User: The target is the bacterial cold shock-like protein CspA.

Target sequence: MLNGTVKWFNDAKGFGFIQPDDGGPDAFAHFSAITMEGFKSLKEGARVSFELTDGPKGPMAINIQSEQGGAQEAKPEVS

Starting minibinder: SNESYEEARKRRILLEYPNEIAVRIKREAKLPEAVERVKERVRRAYREEVEDPEIMRELDEFLEDFAESLAEYLEEERRRQ

Reply: All structures and binding changes discussed here are computed predictions, not laboratory measurements.

User: What happens with the binder mutations N19Q, F62W and D65E?

Reply: Binder Asn19 touches target Phe28 and Met60 and hydrogen-bonds to the Gly58 backbone. Binder Phe62 rests on target Phe15 and Phe28, while binder Asp65 meets target Phe15 and pairs with Lys13. This candidate is predicted to bind far more weakly, with no reliable pose. All three side chains grow, so crowding is possible, but none can be singled out.

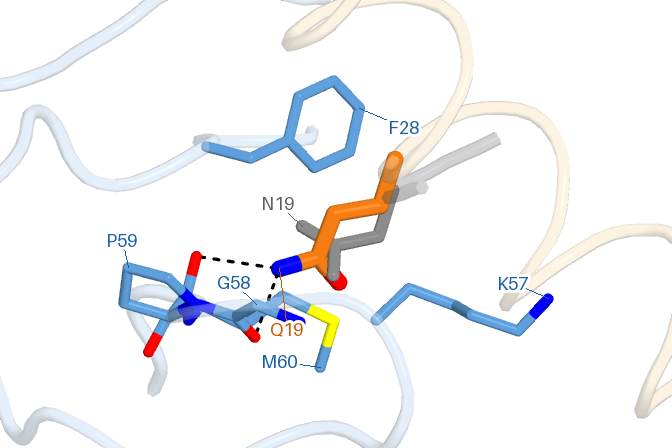
N19Q, with the old side chain gray and the new one orange, near target Phe28, Gly58 and Met60 in blue. In every panel, a dashed line is a polar contact in that particular model; the description keeps to bonds found in a majority of the models.

User: What about E40R?

Reply: Glu40, on the binder's second helix, has no lasting contact with the target. The mutation is expected to hurt. The binder's placement becomes uncertain, and the contacts do not explain why.

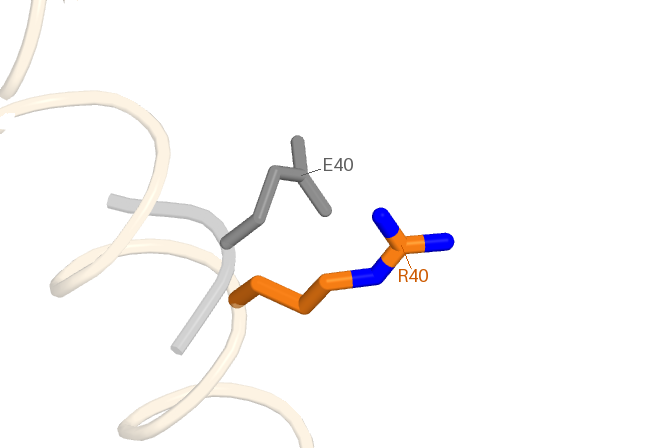
E40R laid onto the earlier pose, with no target residue close enough to draw.

User: And P18S, A22S and L70V?

Reply: Binder Pro18 grazes target Phe28, binder Ala22 sits against target Phe17 and Phe28, and binder Leu70 meets target Trp8. The set is predicted to be deleterious. No dependable pose emerges; less nonpolar surface facing these aromatic rings may be the cause.

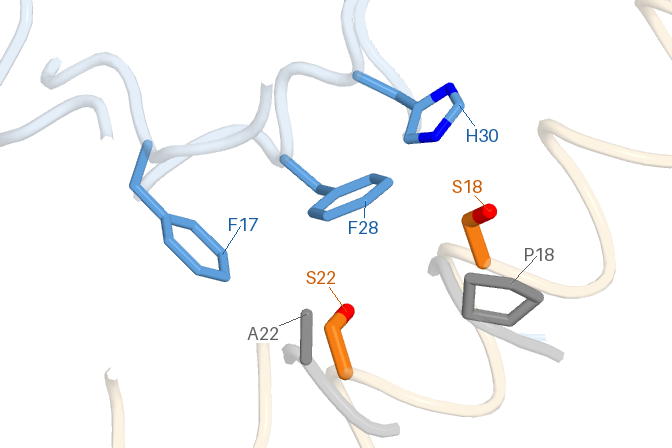
A22S and P18S near target Phe17, Phe28 and His30.

User: How does E16Y fare?

Reply: Glu16, on the binder's first helix, lies against target loop residues Pro56 and Lys57. Tyrosine is expected to hurt badly, leaving no trustworthy pose. Perhaps the ring fits poorly, or the lysine favors an acidic neighbor.

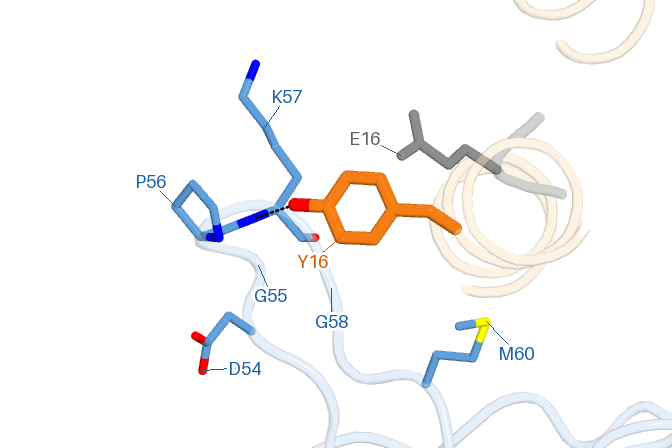
E16Y beside target Pro56, Lys57 and Met60.

User: What do K26R, S69E and Y73R do?

Reply: Binder Lys26 touches target Phe17 and pairs with Asp26, close to the target's positive Lys7. On the third helix, binder Ser69 contacts target Trp8 and Phe15 and hydrogen-bonds to Asn10, while binder Tyr73 leans on Trp8. This candidate is predicted to bind far more tightly and replaces the start as the working design.

Binder Arg26 and Arg73 keep their predecessors' partners. So does Glu69, which adds a salt bridge to target Lys13. Meanwhile, binder Asp65 and Arg80 lose their bridges to target Lys13 and Glu44, respectively, and binder Phe66 leaves target Trp8. Glutamate's reach and charge plausibly help, though its contribution is not isolated.

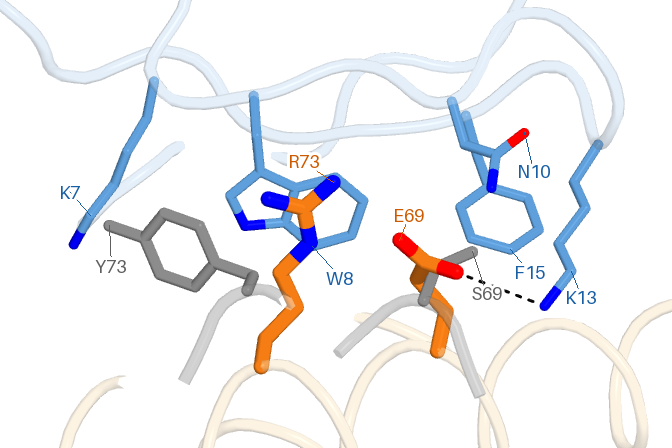
S69E and Y73R near target Trp8, Asn10, Lys13 and Phe15.

User: What about N19A?

Reply: Binder Asn19 touches target Phe28 and Met60 and now hydrogen-bonds to the Pro59 backbone. Alanine is predicted to be deleterious. It retains the packing but cannot make that side-chain hydrogen bond, a likely cost despite a new backbone bond between binder Glu20 and target Lys57.

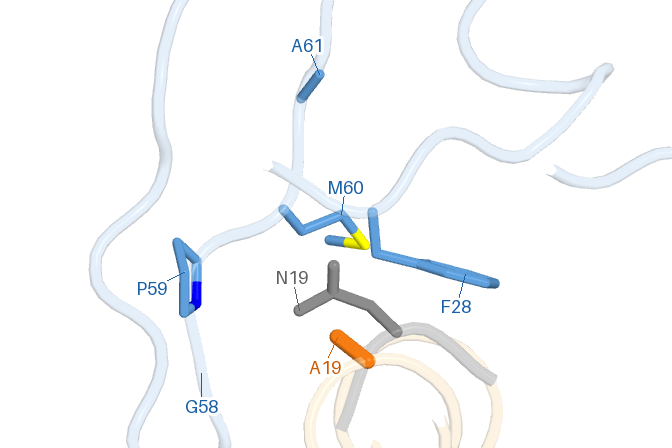
N19A near target Phe28, Pro59 and Met60.

User: And E49K, D65A and F66I?

Reply: Binder Glu49 pairs with target Lys57, binder Asp65 contacts target Lys13 and Phe15, and binder Phe66 spans target Phe15, Phe17 and Phe28. These mutations are expected to hurt greatly, and the pose is unresolved. Removing acids near lysines and a ring from an aromatic cluster could both contribute.

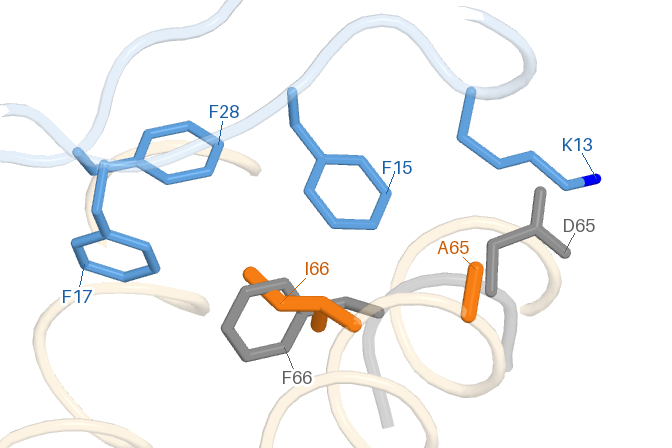
F66I and D65A near target Lys13, Phe15, Phe17 and Phe28.

User: What follows from E16K, F66L and E69L?

Reply: Binder Glu16 now touches target Met60, binder Phe66 covers the three phenylalanines, and binder Glu69 engages target Trp8, Asn10, Lys13 and Phe15. The candidate is predicted to bind much more weakly. Its placement is unreliable, but leucine can reproduce neither aromatic packing nor glutamate's polar bonds, which may matter.

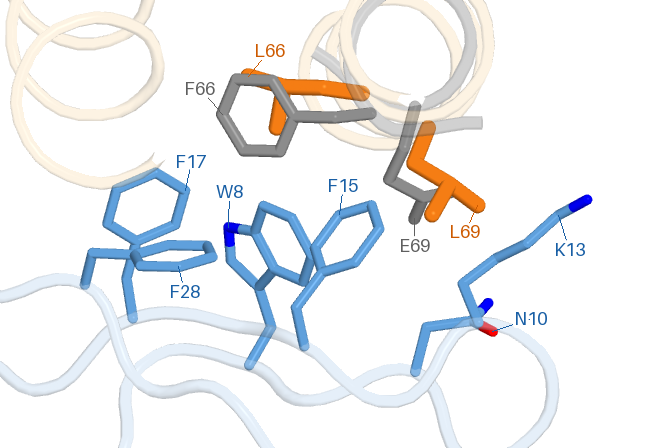
E69L and F66L near target Trp8, Asn10, Lys13 and Phe15.

User: How about E20D, F66Y and R73K?

Reply: Binder Glu20 forms a salt bridge with target Lys57, binder Phe66 occupies the aromatic cluster, and binder Arg73 lies on target Trp8. The combination is predicted to be strongly deleterious, without a credible pose. Shorter charged side chains or a buried hydroxyl might be responsible.

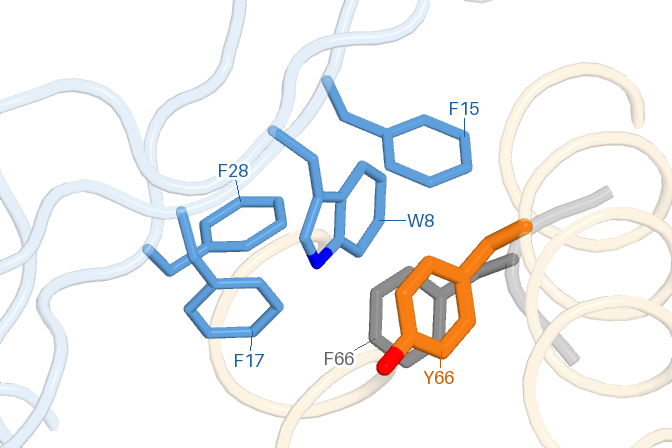
F66Y among target Trp8, Phe15, Phe17 and Phe28.

User: What does R26H do?

Reply: Binder Arg26 touches target Phe17 and bridges to Asp26, near the target's Lys7. The mutation is expected to help and joins the working design. Histidine contacts target Phe17 and Asp26 without the salt bridge. Being mostly uncharged, it probably relieves repulsion from Lys7.

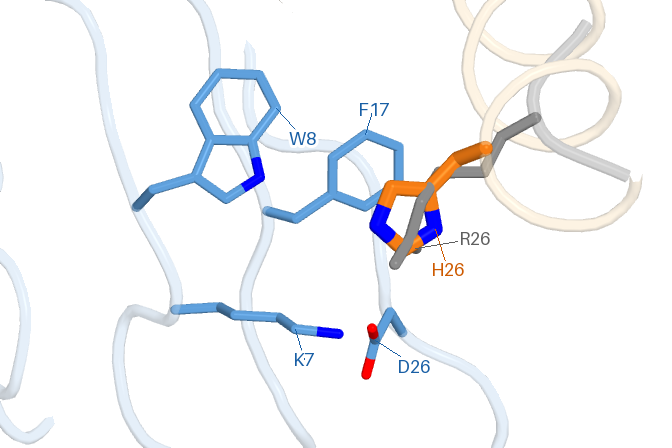
R26H near target Lys7, Phe17 and Asp26.

User: And V23H?

Reply: Binder Val23 only brushes target Phe17 and Phe28. With histidine, the design is predicted to bind far more weakly. The ring contacts target Ala27 and Phe28 and hydrogen-bonds to the latter's backbone, gains that leave the outcome unexplained.

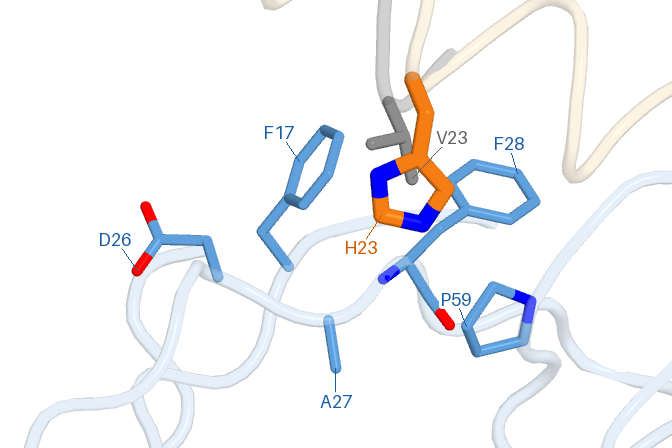
V23H near target Phe17, Ala27 and Phe28.

User: What happens with P18Y?

Reply: Binder Pro18 makes only glancing contact with target Phe28. Tyrosine is predicted to be beneficial and is carried forward. It lies against target Phe28 and His30, and binder Leu15 also reaches His30. Covering more of the aromatic surface likely accounts for the gain.

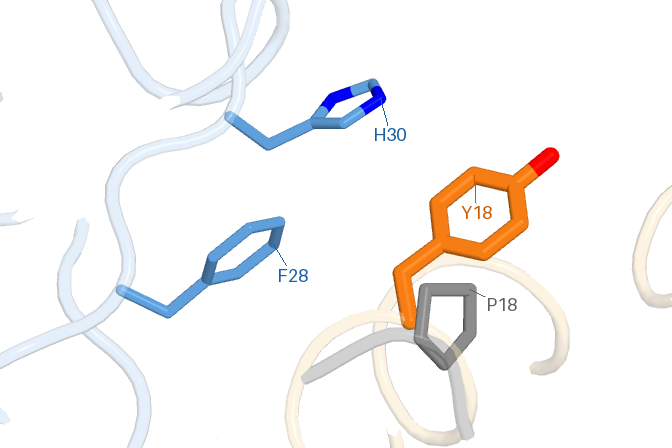
P18Y beside target Phe28 and His30.

User: What about N19A, V23H and H26R together?

Reply: Binder Asn19 engages target Pro59 and Met60, binder Val23 skims target Phe17 and Phe28, and binder His26 meets target Phe17 and Asp26. The combination is predicted to be neutral, so the working design stands.

Binder Ala19 touches target Phe28 and Met60, and binder Arg26 regains its salt bridge. Binder His23 now contacts target Phe17, Gly58 and Pro59, hydrogen-bonding to the Pro59 backbone. It may replace the bond lost with Asn19, which would help explain why individually unfavorable residues are tolerated together.

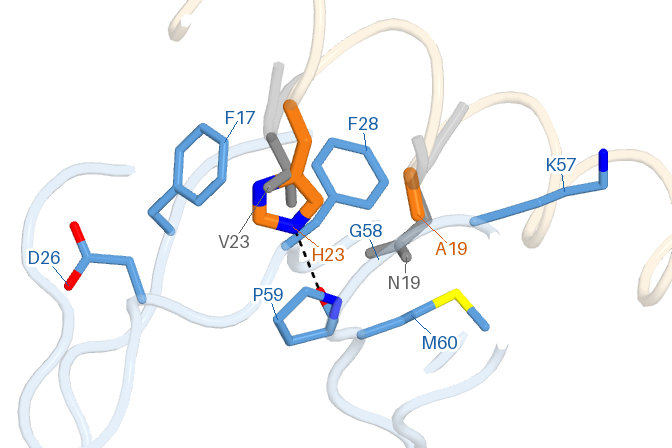
N19A and V23H near target Phe17, Phe28, Pro59 and Met60.

User: How does A22I fare?

Reply: Binder Ala22 rests against target Phe17 and Phe28. Isoleucine is expected to hurt severely, and no convincing pose remains. The space probably cannot hold a bulky, branched side chain.

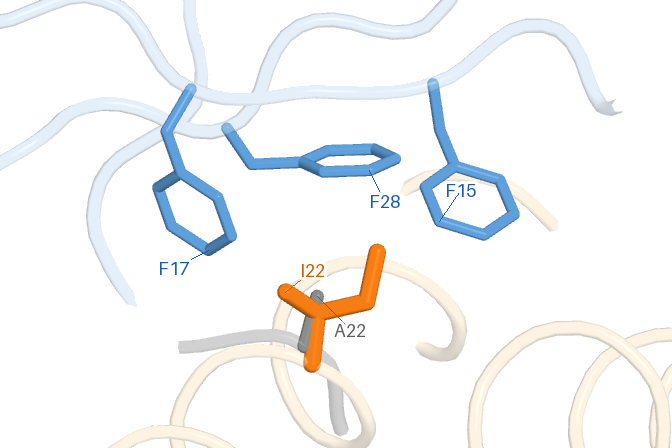
A22I near target Phe15, Phe17 and Phe28.

User: And Y17R, Y18I and N19Y?

Reply: Binder Tyr17 contacts target Lys57, binder Tyr18 covers target Phe28 and His30, and binder Asn19 engages target Pro59 and Met60. This candidate is predicted to bind much more weakly.

Binder Arg17 finds no stable partner, and Ile18 keeps only target Phe28. Binder Tyr19 reaches target Phe28, His30, Met60 and the Ala61 backbone, but binder Glu16 loses target Pro56, Lys57 and Met60. A looser hold on that loop may outweigh the gains.

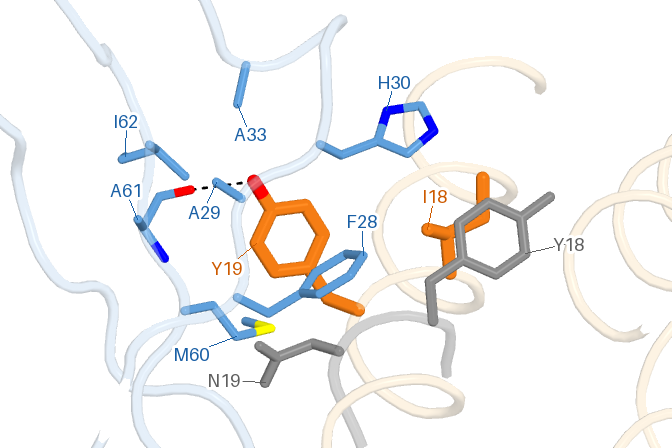
N19Y and Y18I near target Phe28, His30, Met60 and Ala61.

User: What does L63I do?

Reply: Leu63, on the binder's third helix, makes no persistent target contact. The mutation is predicted to be neutral and is not kept. Although binder Arg80 regains its bridge to target Glu44, isoleucine stays off the interface, probably explaining the tolerance.

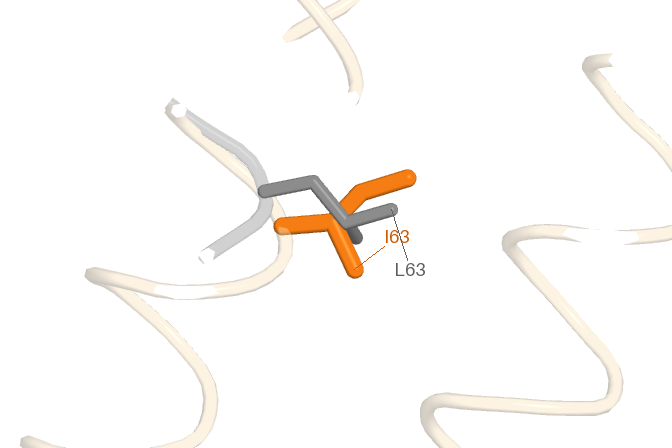
L63I, with no target residue close enough to draw.

User: What about N19A alone in this working design?

Reply: Binder Asn19 touches target Met60 and hydrogen-bonds to the Pro59 backbone. Alanine is again expected to hurt. It keeps Met60, and binder Val23 reaches target Pro59, but binder Glu16 and Phe66 lose some packing. Valine's side chain cannot replace the missing hydrogen bond, which may explain the difference from the His23 combination.

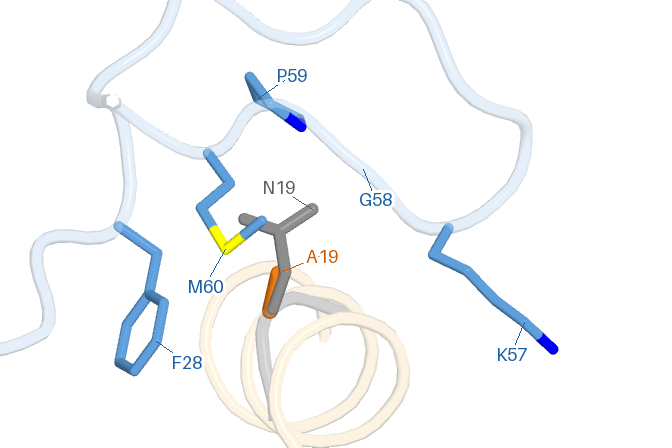
N19A near target Gly58, Pro59 and Met60.

User: Which design comes out best overall?

Reply: The working design with P18Y, K26H, S69E and Y73R, which is predicted to bind far more tightly than the start and has a confidently modelled interface.

Final sequence: SNESYEEARKRRILLEYYNEIAVRIHREAKLPEAVERVKERVRRAYREEVEDPEIMRELDEFLEDFAEELAERLEEERRRQ

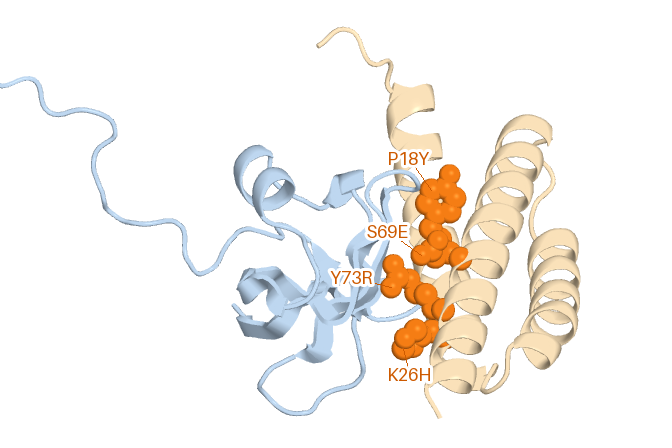
The final complex, with the target pale blue, the binder pale orange and side chains that differ from the start as orange spheres.

User: What does this target want from a binder?

Reply: The predictions favor covering the target's aromatic face of Trp8, Phe15, Phe17, Phe28 and His30. The binder does this with rings at Tyr18, Phe62 and Phe66, a small Ala22 and the long side chain of Arg73. Near target Lys7, binder position 26 prefers histidine to arginine.

Around that face, they favor acids facing lysines: binder Glu20 and Glu49 for target Lys57, and binder Glu68 and Glu69 for target Lys13. Binder Glu16, Tyr17 and Asn19 hold the target's Pro56–Met60 loop, with Asn19 supplying a hydrogen bond to its backbone.

Single mutations argue against isoleucine at binder position 22, tyrosine at 16, arginine at 40, and either alanine at 19 or histidine at 23 alone. Replacing binder Phe62 or Phe66, or removing the paired acids, also looks unfavorable, though that evidence comes only from combined mutations.